Side-chain changes in a minibinder against a KTSC domain-containing protein

The target was a KTSC domain-containing protein from a marine sediment metagenome.

Target sequence: MTIKEFEIQYALGSLSEYTKDQLAYDSDTSKGILIILSTDKNYSIRYRVAGNFNTPKEVLTKLSVDKDWYVKWRAIRHMSGDLNK

Starting binder sequence: LYKIIVSLLEEAKKTKDPKVRLEIFKILKELGKKVKELSEEELREIAKLVVEVFEKVEEDEEEIPYTEEVFKIDTEGMQALSAFMGKVQEVLNQ

Here is the predicted structure of the unmutated complex.
Amino acid sequence: MTIKEFEIQYALGSLSEYTKDQLAYDSDTSKGILIILSTDKNYSIRYRVAGNFNTPKEVLTKLSVDKDWYVKWRAIRHMSGDLNK
Amino acid sequence: LYKIIVSLLEEAKKTKDPKVRLEIFKILKELGKKVKELSEEELREIAKLVVEVFEKVEEDEEEIPYTEEVFKIDTEGMQALSAFMGKVQEVLNQ
């Protein structure tokens, strides 16, 4: 999915939660898409972004203080250098 | 209380069935209302076990087909476990 396609579909609200999860999980997903997904209302999408190797460091810093414990934990592990599963 | 929580967490580590985990996590979320009754040492052990459960779920995700149905069940279950851990940490930080 191109970032143009993503931005349109995301703004329209036409992406399922499962599709967003798969995009956030995929190692080939662009930084632009990951930045947008990092603020999703669904904690599980933010969790995936926190674990994605391509996620920018500033986004990880924001996720490390996320309201959801699971998201915080994943971001902190990622930032500490425990990036591999 | 402590023994029940530990038993549930150990069972959650053993099963790979997302539906079984969801039911366990819903029970744990309800038991979270009572964790003030536990000692600091008991709560620290519980927190350690919760982390182990999170790690096991991540590990199992690579072995089980991750369908939309599994995604939906796990999203609900992990939210419940996250809420439980949040309560445990809240008490530990008092």
């Amino acid at each position: 999915m191109t970032i143009k396609e993503f931005e349109i579909q995301y703004a329209l609200g036409s992406l399922s939660e499962y599709t967003k999860d798969q995009l956030a999980y995929d190692s080939d997903t662009s930084k632009g898409i990951l930045i947008i997904l990092s603020t999703d209302k669904n904690y599980s999408i933010r969790y995936r972004v926190a674990g994605n190797f391509n996620t920018p460091k500033e986004v990880l810093t924001k996720l490390s203080v996320d309201k959801d414990w699971y998201v915080k934990w994943r971001a902190i592990r990622h930032m500490s250098g425990d990036l591999n599963k | 209380l402590y023994k029940i929580i530990v038993s549930l967490l150990e069972e959650a580590k053993k099963t790979k069935d997302p539906k079984v985990r969801l039911e366990i996590f819903k029970i744990l979320k309800e038991l979270g209302k009572k964790v003030k009754e536990l000692s600091e040492e008991e709560l620290r052990e519980i927190a350690k076990l919760v982390v182990e459960v999170f790690e096991k779920v991540e590990e199992d995700e690579e072995e089980i087909p991750y369908t939309e149905e599994v995604f939906k069940i796990d999203t609900e279950g992990m939210q419940a476990l996250s809420a439980f851990m949040g309560k445990v940490q809240e008490v530990l930080n008092q």

All structures and outcomes described here were predicted by computation, not measured.

The first mutant changed binder phenylalanine 54 to tyrosine, glutamate 68 to phenylalanine and methionine 78 to leucine. Per the model, this probably lowered affinity greatly. Originally, Phe54 lay against target Trp69, Tyr70 and Trp73, Glu68 against target Tyr18, and Met78 against target Tyr43 and Tyr70. The mutant could not be placed reliably, and no single change could be blamed.

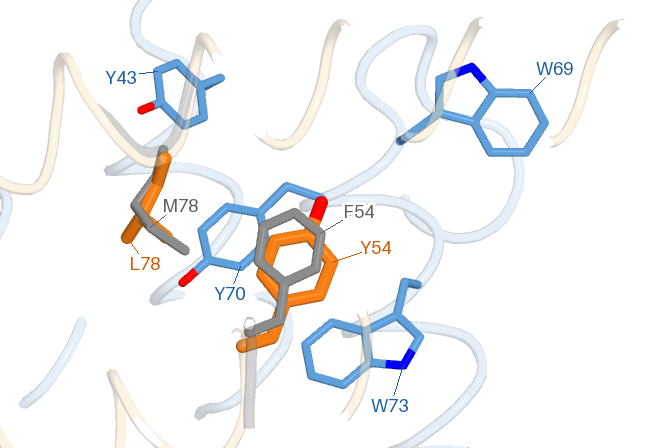
Phenylalanine 54 to tyrosine and methionine 78 to leucine (old side chains gray, new orange), with target Tyr43, Trp69, Tyr70 and Trp73 in blue. In every panel, a dashed line is a polar contact in that particular model; the text follows the consensus of the predictions, so the two can differ.

The glutamate 76 to aspartate mutant, modelled with the target, seemed no different as a binder and was not kept. Glu76 only grazed target Tyr43 and the shorter aspartate made no lasting contact, suggesting there was little to lose.

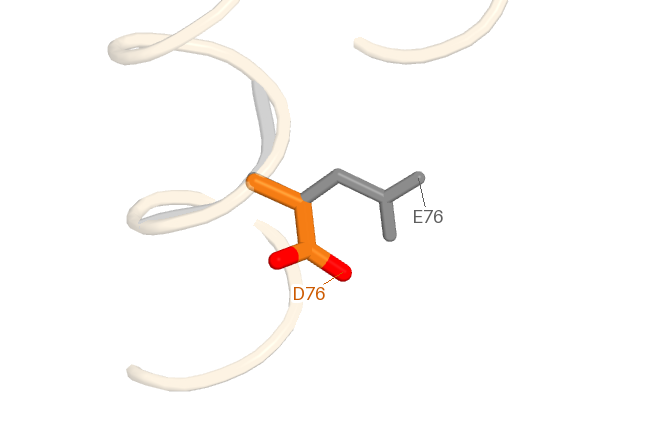
Glutamate 76 to aspartate, with no target residue near enough to show.

With glutamine 79 changed to lysine, the predicted grip tightened, and this mutant became the template. Both residues rested on target Tyr43 and made a backbone hydrogen bond to it. Lysine's long hydrocarbon stem can lie along an aromatic ring, but the unchanged contacts did not explain the gain.

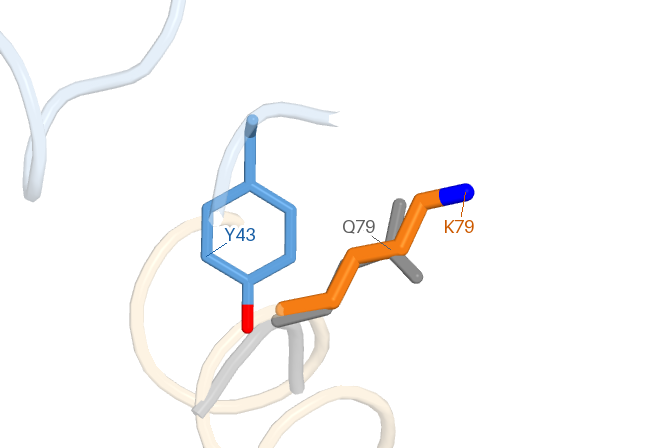
Glutamine 79 to lysine, beside target Tyr43.

Changing phenylalanine 54 to leucine left a much weaker predicted binder. Leucine still touched target Trp69, Tyr70 and Trp73, but binder Thr75 lost its packing against target Tyr43, and binder Ser82 its hydrogen bonds to target Asp68 and the Trp69 backbone. The neighbouring binder helix may have shifted.

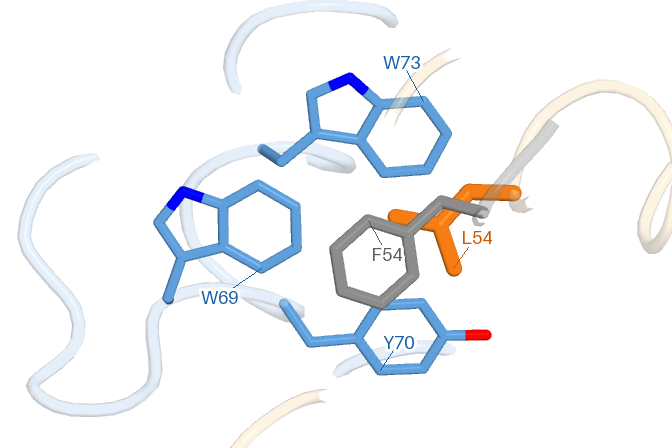
Phenylalanine 54 to leucine, with target Trp69, Tyr70 and Trp73.

The computed effect of serine 82 to arginine was a large drop in affinity. Serine had hydrogen-bonded to target Asp68 and the backbone of Trp69 and Tyr70, whereas the mutant yielded no dependable complex. Although its charge complements aspartate, arginine was probably too bulky so near the target's backbone.

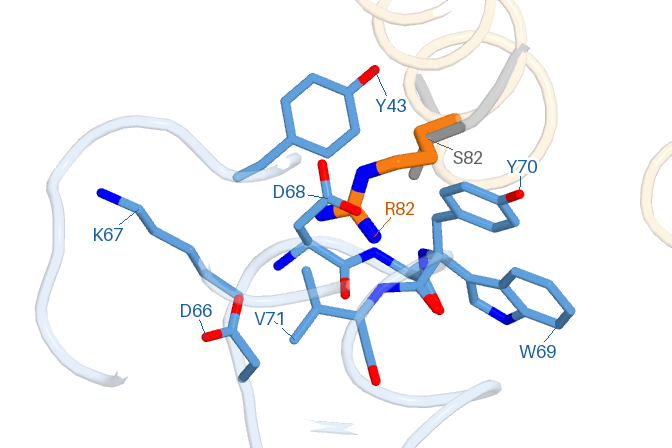
Serine 82 to arginine, overlaid on the template's pose, near target Asp68, Trp69 and Tyr70.

With phenylalanine 54 changed to tyrosine alone, predicted affinity seemed to match that of the template, which was retained. The ring kept target Tyr70 and Trp73 but left Trp69. Perhaps in compensation, binder Gln89 reached that tryptophan and binder Thr75 hydrogen-bonded to target Ser44. This change alone therefore probably did not account for the first mutant's loss.

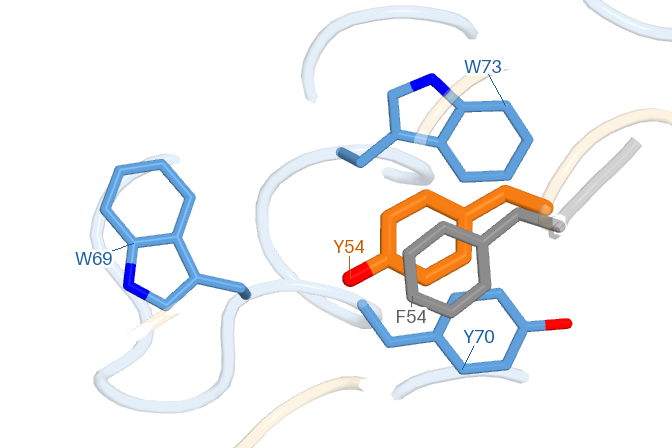
Phenylalanine 54 to tyrosine, with target Trp69, Tyr70 and Trp73.

According to the model, phenylalanine 71 to valine probably cut affinity sharply. The ring had spread across target Glu17, Tyr18 and Asp21, and without it the binder's placement became uncertain. Short, branched valine presumably could not cover that stretch of helix.

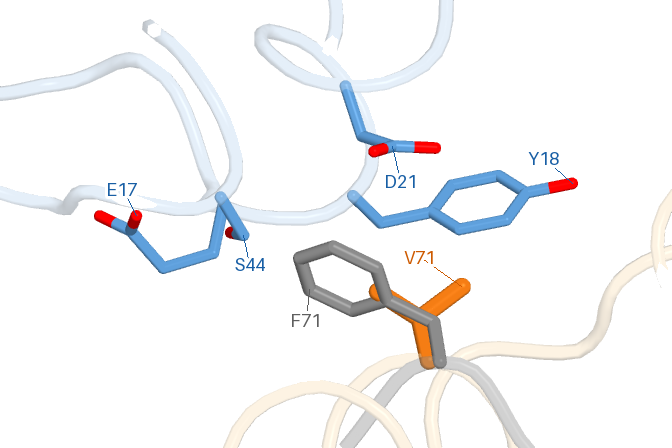
Phenylalanine 71 to valine, with target Glu17, Tyr18, Asp21 and Ser44.

Modelled in the complex, the methionine 78 to alanine mutant appeared to be a weaker binder. Alanine still met target Tyr43 and Tyr70, but its methyl group probably filled less of the space between their rings.

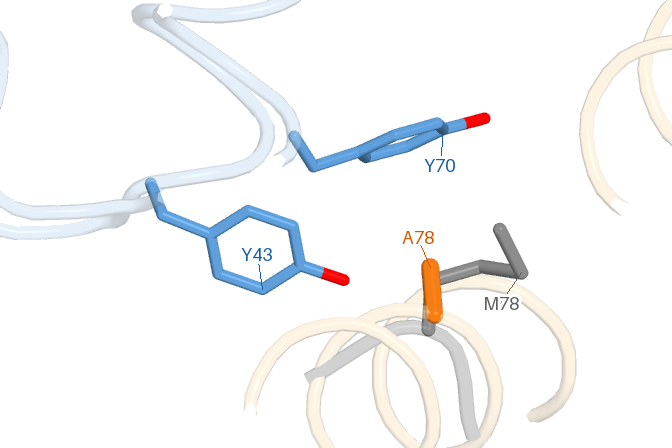
Methionine 78 to alanine, with target Tyr43 and Tyr70.

When methionine 78 was changed to phenylalanine, the predicted grip loosened. The partners were again target Tyr43 and Tyr70, so the contacts alone gave no reason. A rigid ring may have fitted them less well than flexible methionine.

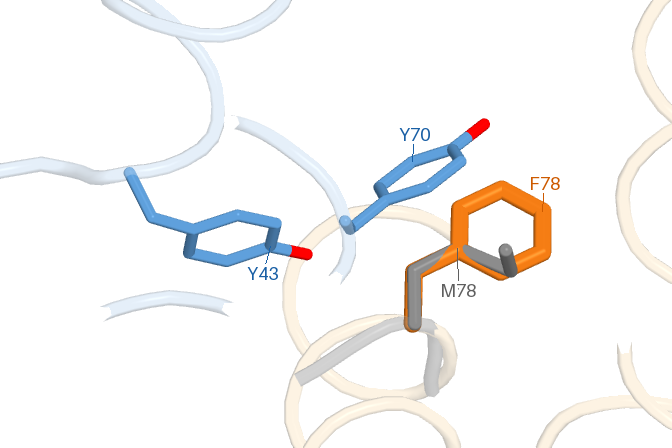
Methionine 78 to phenylalanine, with target Tyr43 and Tyr70.

Changing methionine 78 to glutamine produced a far weaker binder in the model, with no trustworthy position on the target. Glutamine is near methionine in size, but its polar amide probably suited target Tyr43 and Tyr70 poorly. Together, the changes here suggested that both shape and nonpolar character mattered.

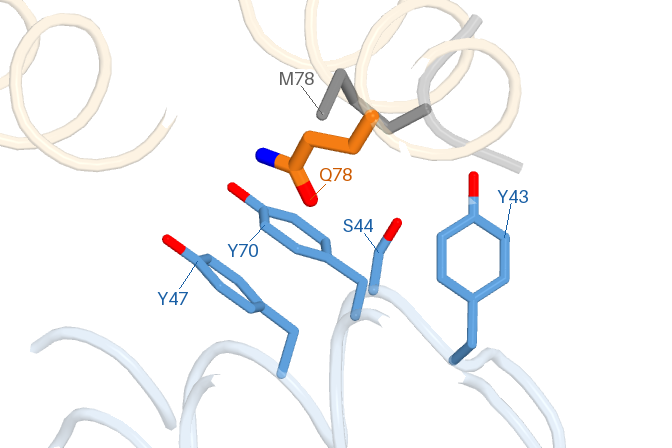
Methionine 78 to glutamine, with target Tyr43, Ser44, Tyr47 and Tyr70.

The effect of valine 51 to glutamate was to raise predicted affinity, and the change joined Lys79 in the template. Both side chains leaned on target Trp73. Binder Thr75 gained a hydrogen bond to target Ser44, and binder Gln89 replaced Phe54 against target Trp69. Similar shifts had accompanied tyrosine 54 without benefit, so they did not fully explain the gain.

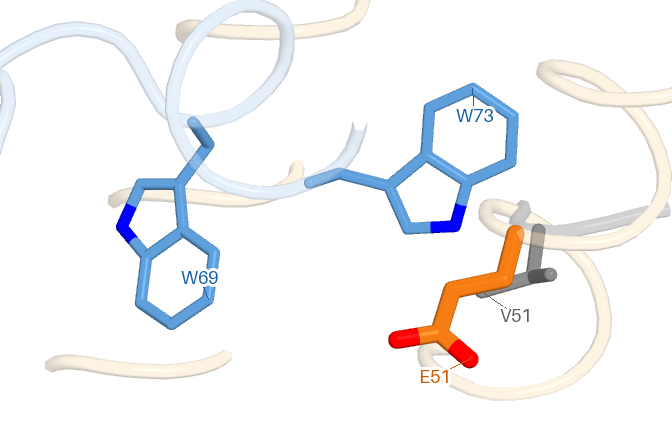
Valine 51 to glutamate, with target Trp69 and Trp73.

For serine 82 to asparagine, computed affinity seemed far below the template's. Asparagine kept the hydrogen bond to target Asp68 and touched Tyr70, but lost the bonds to the target backbone. Binder Thr75 and Tyr66 also lost contacts, although binder Glu55 gained a salt bridge to target Arg77. As with arginine, the site apparently lacked room for a larger residue.

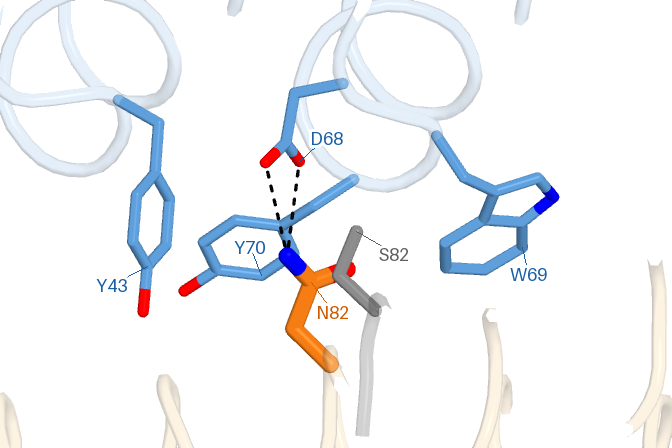
Serine 82 to asparagine, with target Tyr43, Asp68, Trp69 and Tyr70.

Per the model, glutamine 89 to lysine probably lowered affinity. Glutamine had lain against target Trp69, which lysine scarcely reached. Hydrogen bonds from binder Thr75 to target Ser44 and from binder Ser82 to the target Trp69 backbone disappeared, apparently outweighing new contacts by binder Phe54 and Glu58.

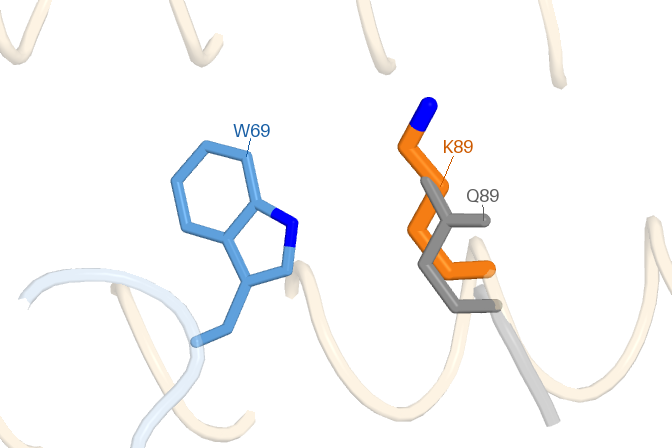
Glutamine 89 to lysine, beside target Trp69.

The methionine 85 to lysine mutant, as modelled, seemed to bind about as well as the template and was not adopted. Both residues lay on target Trp69, suggesting that lysine's stem could stand in for methionine. Binder Glu58 also came against target Arg74.

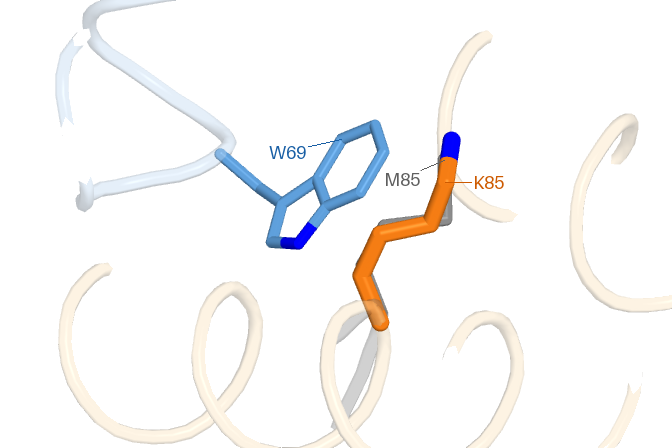
Methionine 85 to lysine, beside target Trp69.

With tyrosine 66 changed to phenylalanine, the computed grip loosened. This binder loop residue kept its backbone hydrogen bond to target Tyr18 and its packing against target Arg48. Removing the hydroxyl, however, removed the hydrogen bond to that arginine, a plausible cause, although contacts around target Ser44 and Trp69 also shifted.

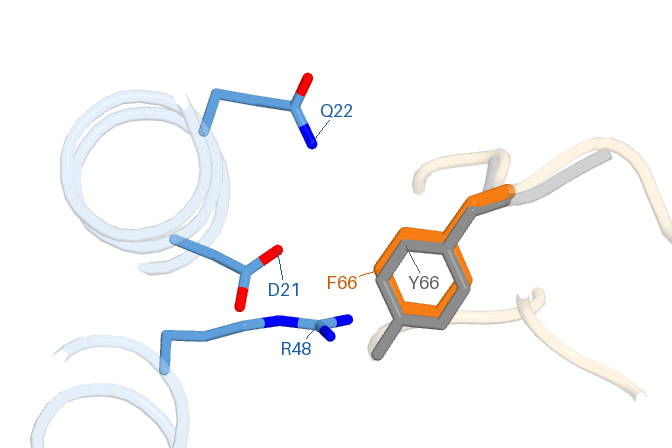
Tyrosine 66 to phenylalanine, with target Asp21, Gln22 and Arg48.

Changing phenylalanine 54 to valine gave a mutant expected to bind much like the template, which stayed in place. Valine kept target Tyr70 and exchanged Trp73 for Trp69, where binder Val50 also took over from Gln89. A ring thus seemed dispensable here, and size alone could not explain leucine's result on an earlier template.

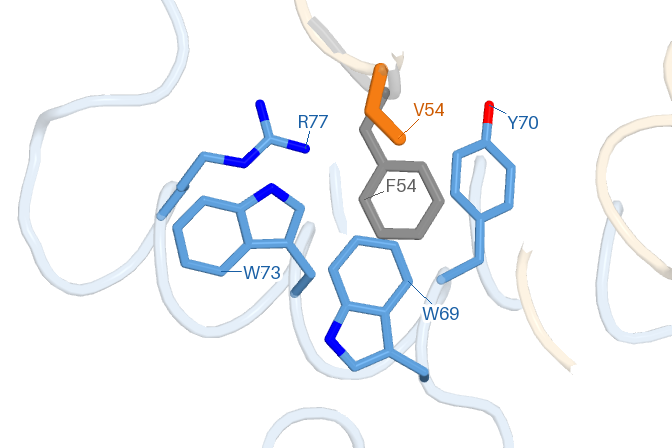
Phenylalanine 54 to valine, with target Trp69, Tyr70, Trp73 and Arg77.

The joint effect of phenylalanine 54 to leucine, tyrosine 66 to glutamate and phenylalanine 71 to tyrosine was a steep fall in predicted affinity. Leu54 added contact with target Trp69, Tyr71 hydrogen-bonded to target Ser44, and binder Glu62 and Ile64 reached target Tyr25. However, Glu66 lost target Arg48 despite their opposite charges, and binder Thr75 and Ser82 lost hydrogen bonds. The individual contributions could not be separated.

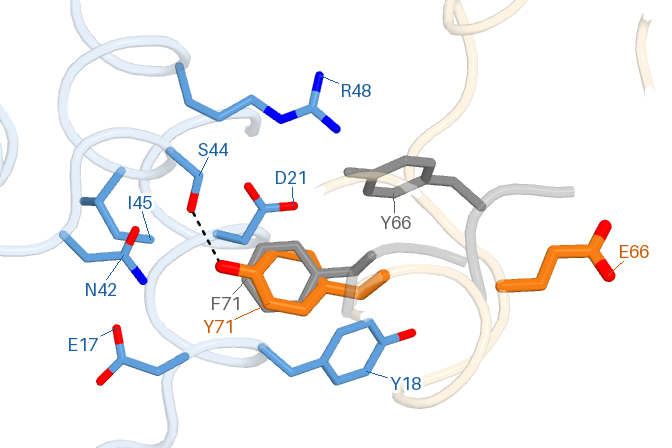
Phenylalanine 71 to tyrosine and tyrosine 66 to glutamate, with target Glu17, Tyr18, Asp21, Ser44 and Arg48.

For the mutant combining glutamate 40 to lysine, phenylalanine 54 to tryptophan and aspartate 74 to glutamine, predicted affinity seemed higher than the template's, and all three changes were kept. Before and after, position 40 made no stable target contact and position 74 only brushed target Tyr43. Trp54 spanned target Trp69 as well as Tyr70 and Trp73. Its broader ring may have helped, but so might the reduced negative charge, and neither was tested alone.

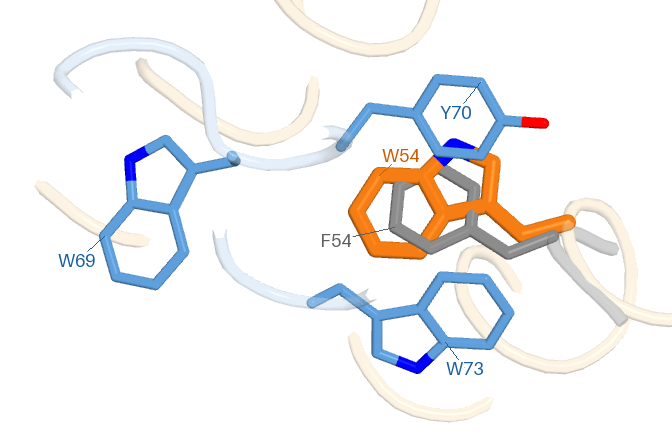
Phenylalanine 54 to tryptophan, with target Trp69, Tyr70 and Trp73.

This last mutant was the best overall, carrying Lys40, Glu51, Trp54, Gln74 and Lys79. Its interface was modelled with confidence, and it was predicted to bind far better than the starting design.

Final binder sequence: LYKIIVSLLEEAKKTKDPKVRLEIFKILKELGKKVKELSKEELREIAKLVEEVWEKVEEDEEEIPYTEEVFKIQTEGMKALSAFMGKVQEVLNQ

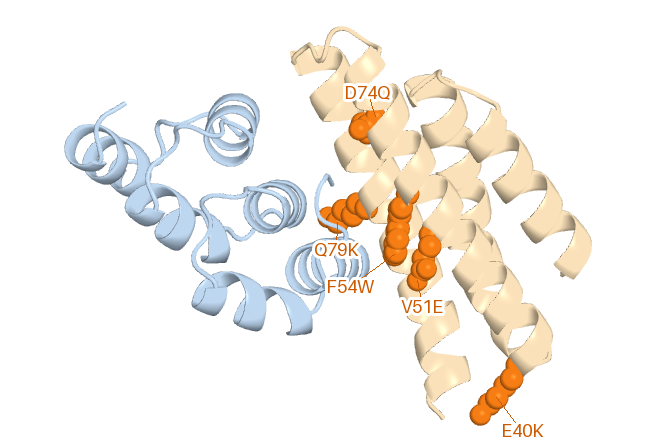
The final complex, with the target pale blue, the binder pale orange and side chains that differ from the start as orange spheres.

Overall, the predictions favored a binder that covered the target's aromatic residues while preserving specific hydrogen bonds. They preferred a ring at binder position 71 against the helix bearing target Tyr18, flexible, nonpolar methionine at 78 against target Tyr43 and Tyr70, small serine at 82 for target Asp68 and the adjoining backbone, and tyrosine at 66 for target Arg48. Binder Glu55, Glu58 and Glu61 formed salt bridges with target Arg77, Arg74 and Arg48, respectively, but were never varied.

Glutamate at 51 and lysine at 79 were each favored, and tryptophan at 54 was favored in combination with other changes. Position 54 also tolerated tyrosine or valine, 76 aspartate, and 85 lysine. The predictions argued against leucine at 54, lysine at 89, removing the hydroxyl at 66, shrinking 71, enlarging 82, or placing a tiny, aromatic or polar side chain at 78.